A valine ringed by charged side chains marks the site, on a helix near the C-terminus of a response regulatory domain-containing protein from Cytophagales. The binder is an antibody Fv. Every structure and binding effect described here is predicted by computation, not measured.

Target: MEPRILIIGRNLSVINILIDELEKFGRNVMGATDKPDIERLIQHHNPDLVVLGAGLSDKERDEMLVFLISVKANIKVQLIEKKEKSSPYDMVEFTNRKTVEWKVEQKLGKLIQK

Starting Fv: VH: QVQLQESGPGLVKPSETLSLTCTVSGGSVTSEDEYWGWIRQPPGKGLEWIGSIVGGVLTYYNPSLKSRVTISVDTSKNQFSLKMNSMTAADTAVYYCARTRLGSDDDPDDGRLFTFDYWGQGTLVTVSS VL: QSALTQPPSVSGAPGQRVAISCTGSSANTGALPTVHWYQQLPRTAPKLLIYGSDKRPSGVPDRFSGSQSGTSASLVITGLQPEDEADYFCQSVKSNPLLFVFGTGTKVTVL

Backbone model:
Amino acid sequence: MEPRILIIGRNLSVINILIDELEKFGRNVMGATDKPDIERLIQHHNPDLVVLGAGLSDKERDEMLVFLISVKANIKVQLIEKKEKSSPYDMVEFTNRKTVEWKVEQKLGKLIQK
Amino acid sequence: QVQLQESGPGLVKPSETLSLTCTVSGGSVTSEDEYWGWIRQPPGKGLEWIGSIVGGVLTYYNPSLKSRVTISVDTSKNQFSLKMNSMTAADTAVYYCARTRLGSDDDPDDGRLFTFDYWGQGTLVTVSS
Amino acid sequence: QSALTQPPSVSGAPGQRVAISCTGSSANTGALPTVHWYQQLPRTAPKLLIYGSDKRPSGVPDRFSGSQSGTSASLVITGLQPEDEADYFCQSVKSNPLLFVFGTGTKVTVL
Repeated sequence: MEPRILIIGRNLSVINILIDELEKFGRNVMGATDKPDIERLIQHHNPDLVVLGAGLSDKERDEMLVFLISVKANIKVQLIEKKEKSSPYDMVEFTNRKTVEWKVEQKLGKLIQK
Repeated sequence: QVQLQESGPGLVKPSETLSLTCTVSGGSVTSEDEYWGWIRQPPGKGLEWIGSIVGGVLTYYNPSLKSRVTISVDTSKNQFSLKMNSMTAADTAVYYCARTRLGSDDDPDDGRLFTFDYWGQGTLVTVSS
Repeated sequence: QSALTQPPSVSGAPGQRVAISCTGSSANTGALPTVHWYQQLPRTAPKLLIYGSDKRPSGVPDRFSGSQSGTSASLVITGLQPEDEADYFCQSVKSNPLLFVFGTGTKVTVL
């Protein structure tokens, strides 16, 4: 069971590279760069994980968080820790780790509901 | 068929770091459908879960040991490892590596979720000066 | 810290019935409904004996049975045989955070 992943970033070409790399791991991933597309994707696809790209400034992250909450009140957003020296693969590793964490939580939820 | 085999020193001096390795065949240490974990048993006593790794990236640790335990993988050798710092006599035990079933192929209600279905033979680690 | 409590020992004559209880000390705090059981023969690794409260893996004789109600579980051995002399452990999993919990263990002695 793969979560639906939305990656939000500044640069569409970078997002498309991230999607291609994550799809090699079998991930179900979509991307967006602007608020109208983000709102449409959330409303139509109801993603399980929302990941903010490392390229967003602190101000852009804060504005995006406020916007995302206005679209869906209990939305879970994943923020990668900013590093002085980051690579494109930091986002792939982060997203894969959050995906695995989500999968474990779903299996624990099945056990508890029983 | 999954097989696990522990390797490492049988004797560790107090305050030193234990390093154990588990070699896996018939499975993958980066699988997202299984945990790969460490369990210990002091002589004549019960079982204590130490920690586990899933997907090669996500670790879970027993809170009582978390501050001194690290679990990692070596994908090229299909191995996972335990490091435990600051060993004392109380850490003398048989150390097992084991696989945890997450039950991806069966009915969600089959009840195999979170079982330890394959175990290594165990290795005795003695902490002595 | 939640623990699963078992009697330290039980004994029976060959052919008799023995029962081992497994009880939780902190109901509903990350407690899970499903208990598993392991048999540990002397100087060997534990072996999965009962899973999902009451199911037997292939190769486990039907004289071993399990049941569970609430946070309490039971392992029953009927037709007790000398080779059943071993340690028996129950096990469950706790959430938030994930924690694998073993019972205190029960030594079964065949008289």

Numbering is sequential along each chain. H: and L: mark the heavy and light chains, and target residues, such as that valine, V104, have no prefix. Each step mutates the baseline, the best design so far, and is compared with it.

Step 1 makes H:V54A in CDR-H2, where the valine rests against V100. Predicted binding is essentially unchanged, and the baseline stays. Alanine only grazes V100, which suggests that the fuller contact contributes little.

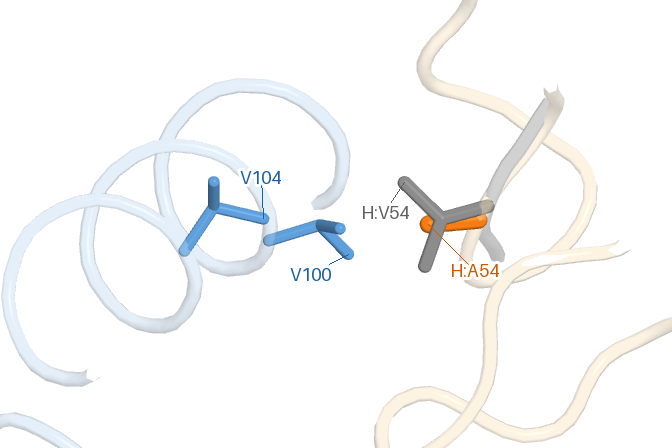
H:V54A beside V100 and V104, with the old side chain gray, the new one orange and target residues blue. The close-ups each come from a single predicted structure, whose polar contacts are dashed; the description keeps to bonds found in a majority of the models.

Step 2, H:V57I, lengthens a CDR-H2 side chain that lies against R97. The variant outperforms in silico and becomes the baseline. Isoleucine reaches N96 and V100 as well as R97, although H:Y60 loosens its contact with V104. The extra carbon probably lets it cover more of the helix surface.

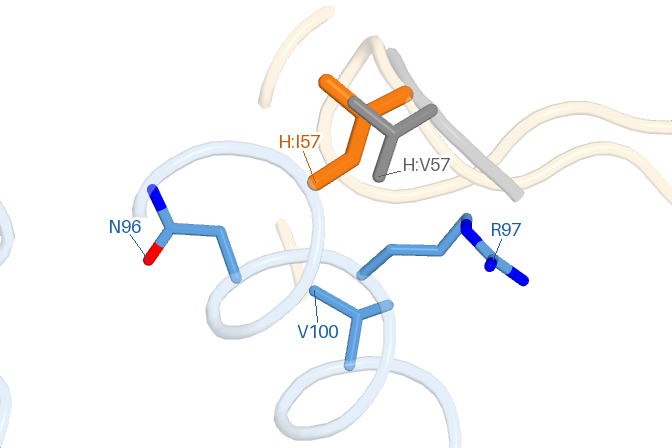
H:V57I with N96, R97 and V100.

Step 3 combines H:T30S/H:I57V/H:P108E. The isoleucine spans N96, R97 and V100, while the CDR-H1 threonine and CDR-H3 proline have no stable contact. The set is predicted to weaken binding and is dropped. None of the new residues holds on to the target. Lost packing at H:57 is the likeliest cause, consistent with step 2, though the other mutations may contribute.

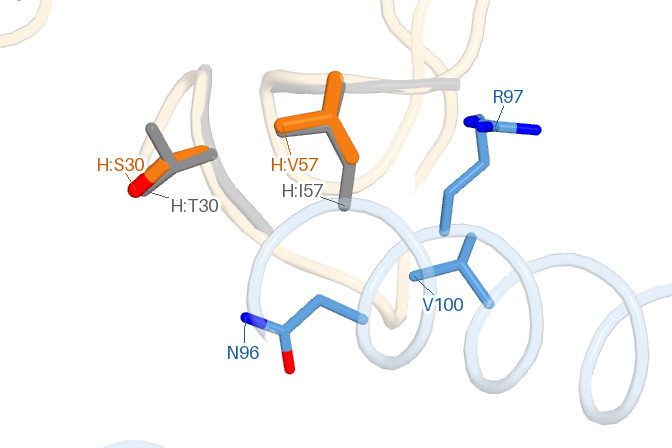
H:I57V and H:T30S, shown with N96, R97 and V100.

In step 4, H:I57P/H:D110E/L:T34N replaces the same isoleucine, a CDR-H3 aspartate that brushes K110, and a CDR-L1 threonine lying on L111. This design underperforms in silico and is set aside. H:E110 forms a salt bridge with K110, L:N34 stays on L111, and H:L113 gains contact with K107, but the proline sits clear of the target. The gains apparently fail to repay the lost packing, and proline may also constrain the loop.

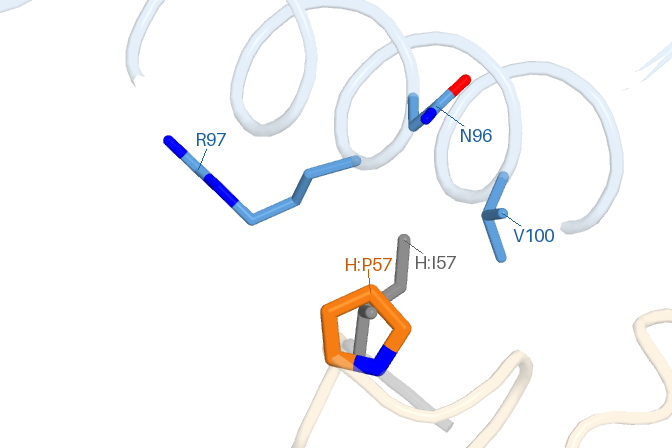
H:I57P with N96, R97 and V100.

Step 5 is H:I57Y/H:L58R/H:D110W. Beside the isoleucine's patch, H:L58 contacts R97, V100 and E101, and H:D110 skims K110. Predicted binding holds level, so the baseline is retained. Tyrosine touches F25, N96 and R97, arginine keeps the leucine's partners and adds a salt bridge to E101, and tryptophan meets K114. H:F114 gains V104, while L:L98 loses L108. Gains and losses may cancel.

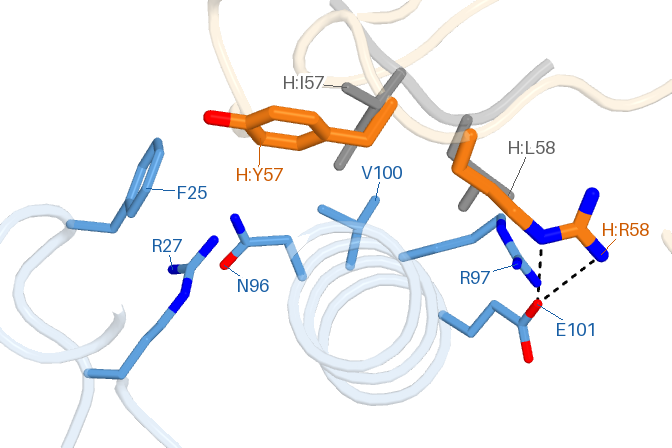
H:I57Y and H:L58R among F25, R27, N96, R97, V100 and E101.

Step 6, H:E32N/H:D110S, removes two negative charges. H:E32 in CDR-H1 forms salt bridges with R27 and K103 and leans on V100, despite the like charge of nearby E2. H:D110 has only its light touch on K110. The pair is predicted to weaken binding sharply and is discarded. No reliable bound arrangement emerges, so new contacts cannot be read. Losing the glutamate's salt bridges is the more plausible cause, but it is not tested alone.

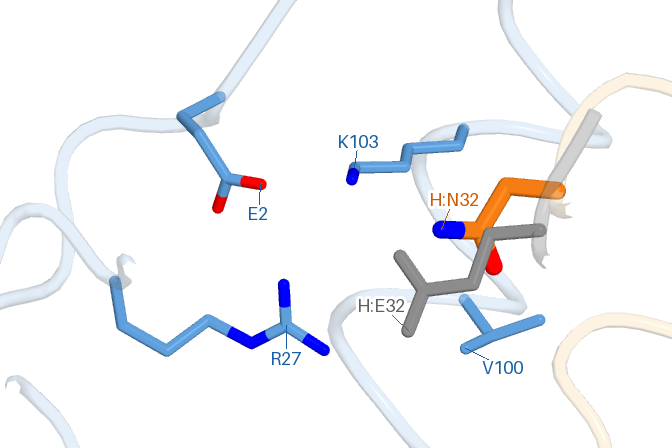
H:E32N with E2, R27, V100 and K103.

Step 7 exchanges two leucines through H:L102F/L:L98M. The first, in CDR-H3, grazes V104 and K107, and the second, in CDR-L3, sits against L108. In silico the variant matches the baseline, which stands. Phenylalanine settles onto V104 and K107, whereas methionine leaves L108 and only brushes V104. H:Y60 regains V104, and H:I57 adds a backbone hydrogen bond to R97. Packing seems to be redistributed with no net benefit.

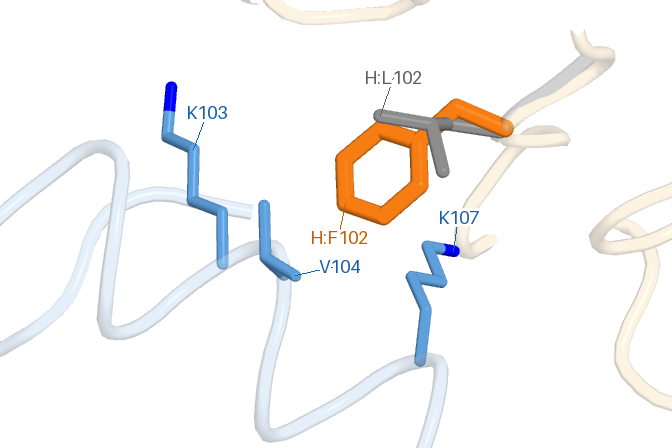
H:L102F with K103, V104 and K107.

Step 8 introduces H:I57D/H:F114E. The isoleucine covers N96, R97 and V100, and the CDR-H3 phenylalanine lies across K107, L108 and L111. The variant underperforms badly in silico and is not kept. Its placement on the target is too uncertain to interpret. Burying a carboxylate against nonpolar surface costs it its hydration, so either mutation could be responsible, even with basic residues nearby.

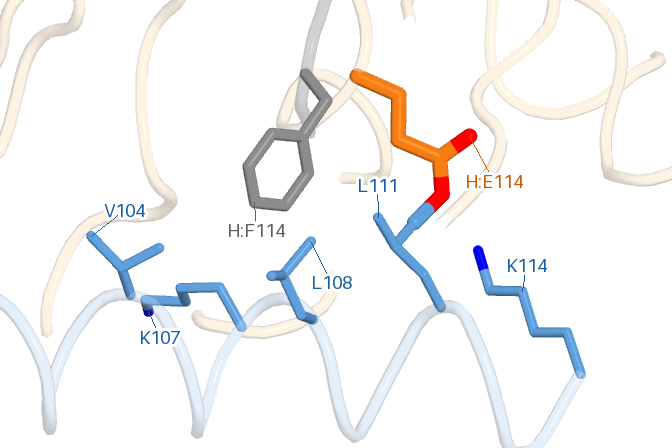
H:F114E with V104, K107, L108, L111 and K114.

Step 9 tests H:I57D/H:D105W. Along with the isoleucine on N96, R97 and V100, it replaces a CDR-H3 aspartate that touches M1 and hydrogen-bonds to its backbone. These mutations are predicted to weaken binding greatly, and the baseline stays. Again there is no dependable model of the complex. Suspicion falls on H:I57D, shared with step 8, although the loss of the M1 bond could also matter.

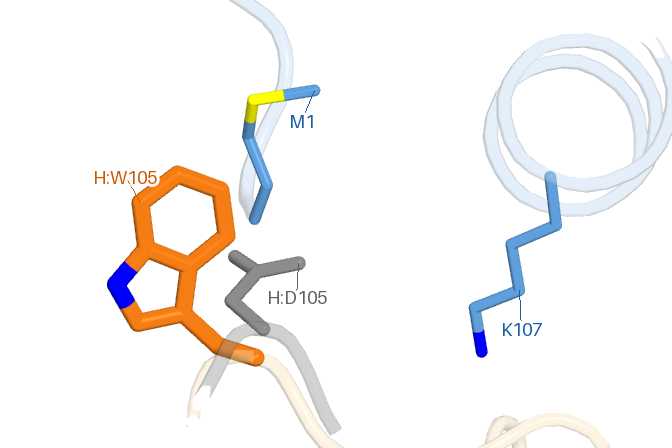
H:D105W with M1 and K107.

In step 10, H:Y60R/L:L99E changes a CDR-H2 tyrosine that just reaches E101 and V104, and a CDR-L3 leucine with no lasting contact. The pair is predicted to strengthen binding substantially, and both mutations enter the baseline. H:R60 forms a salt bridge with E101, L:E99 stays off the target, and H:L113 picks up K110. Trading a marginal contact for a charge pair is the natural explanation. However, the E101 bridge in step 5 came with no net gain, so geometry or an indirect effect of L:E99 may count too.

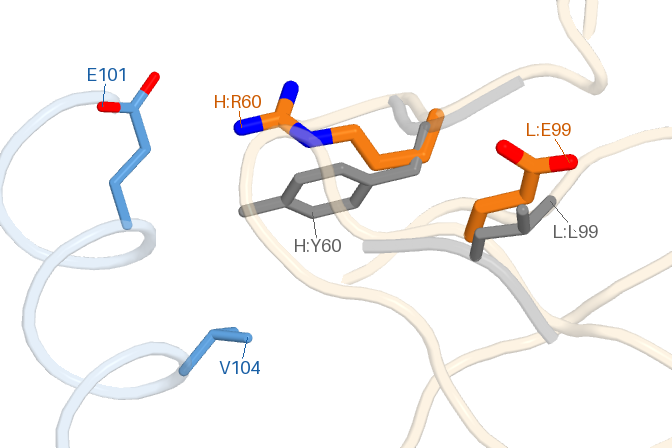
H:Y60R and L:L99E, shown with E101 and V104.

Step 11 applies H:Y35L/H:S104D/H:D110E. The CDR-H1 tyrosine rests on V104, the CDR-H3 serine grazes K107, and the aspartate skims K110 and L111. The design outperforms in silico, and all three mutations carry forward. H:L35 has no stable contact, H:D104 still only grazes K107, and H:E110 lies against K110, which H:L113 releases. H:V54 and L:L98 now reach V104, and L:N96 gains a backbone hydrogen bond to E105. Removing the tyrosine may let neighbouring loops close in, while extra negative charge may suit the lysines, but no single mutation can be credited.

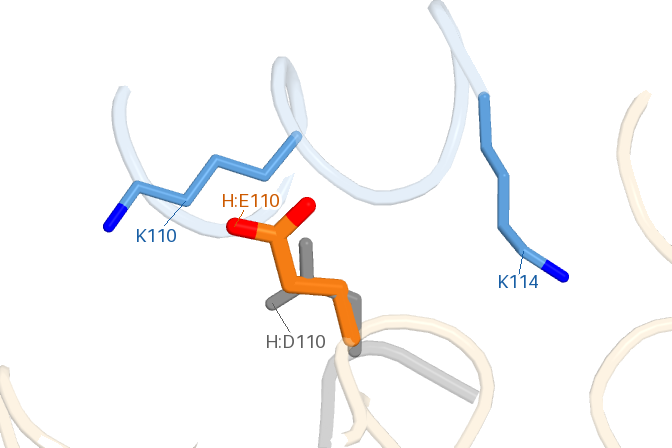
H:D110E with K110 and K114.

Step 12 makes H:G103E/H:D105W in CDR-H3. The glycine hydrogen-bonds to K107 through its backbone, and the aspartate holds M1. Predicted binding is about the same, leaving the baseline in place. H:E103 forms a salt bridge with K107, and H:E110 switches from packing to a salt bridge with K110, while the tryptophan finds no steady partner and H:V54 loses V104. The M1 contact thus looks dispensable here, which adds to the case against H:I57D in step 9.

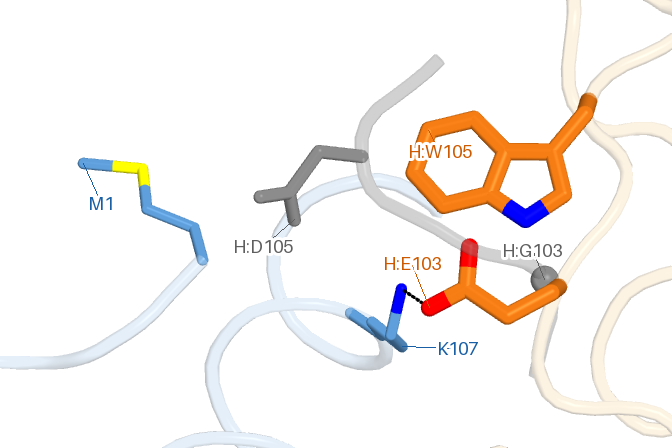
H:G103E and H:D105W with M1 and K107.

Step 13, H:E32V/H:F114D, replaces the glutamate bridging R27 and K103 and the phenylalanine now covering V104, K107, L108 and L111. The variant falls far below the baseline in silico and is dropped. The model cannot place it with confidence. One mutation removes a charge from between basic residues, and the other puts a charge on a nonpolar patch. Either mismatch could explain the result, echoing steps 6 and 8.

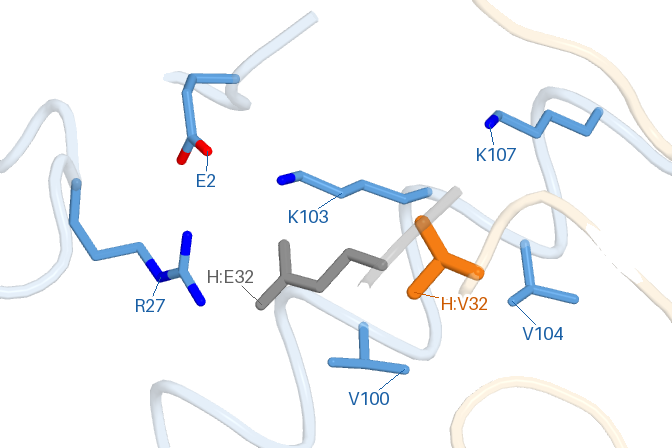
H:E32V with E2, R27, V100, K103, V104 and K107.

Step 14 brings in H:D33Y/L:N96Y. The CDR-H1 aspartate forms a salt bridge with K107, and the CDR-L3 asparagine has its backbone hydrogen bond to E105. The pair neither strengthens nor weakens predicted binding appreciably and is not adopted. H:Y33 loses steady contact, and L:Y96 lies against E105. H:E110 bridges to K110 and H:L113 gains K110 and L111, while H:V54 leaves V104, L:S95 leaves L108 and L:L98 loses its backbone bond to E105. The exchanges appear to balance.

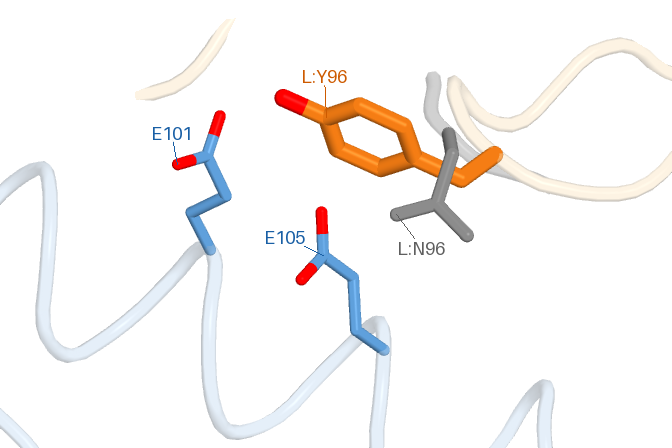
L:N96Y with E101 and E105.

The best design is the baseline from step 11, carrying H:Y35L/H:V57I/H:Y60R/H:S104D/H:D110E/L:L99E. It far outperforms the starting Fv in silico, and its interface is predicted with confidence.

Final Fv: VH: QVQLQESGPGLVKPSETLSLTCTVSGGSVTSEDELWGWIRQPPGKGLEWIGSIVGGILTRYNPSLKSRVTISVDTSKNQFSLKMNSMTAADTAVYYCARTRLGDDDDPDEGRLFTFDYWGQGTLVTVSS VL: QSALTQPPSVSGAPGQRVAISCTGSSANTGALPTVHWYQQLPRTAPKLLIYGSDKRPSGVPDRFSGSQSGTSASLVITGLQPEDEADYFCQSVKSNPLEFVFGTGTKVTVL

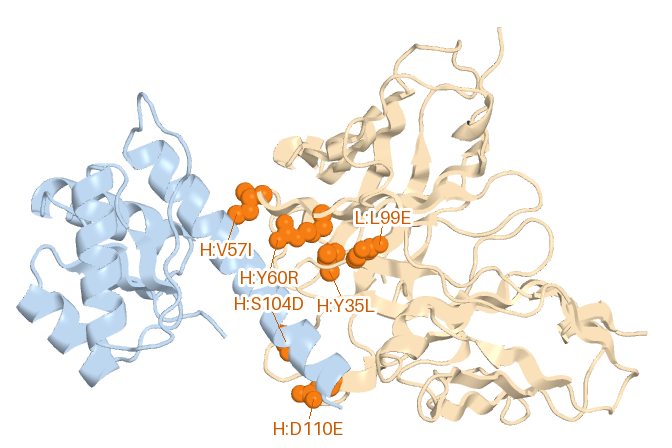
The whole final complex, with the target pale blue, the binder pale orange and side chains that differ from the start as orange spheres.

The predictions favor a binder that covers the nonpolar stripe of V100, V104, L108 and L111 and complements the charges along its edges. Isoleucine at H:57, against N96, R97 and V100, is the one improvement shown in isolation. A large hydrophobic residue such as phenylalanine suits H:114, supported by H:L58 on V100 and light-chain contacts with L108 and L111. At the edges, the favored design has glutamate at H:32 for R27 and K103, arginine at H:60 for E101, and acidic residues near K107 and K110.

The changes to avoid are valine, proline or aspartate at H:57, an acid at H:114, and loss of the charge at H:32, though most of this evidence comes from combined mutations. H:54 tolerates alanine, and the M1 contact appears negotiable. Added bulk or an extra salt bridge is not enough by itself, since several variants gain one with no improvement in predicted binding.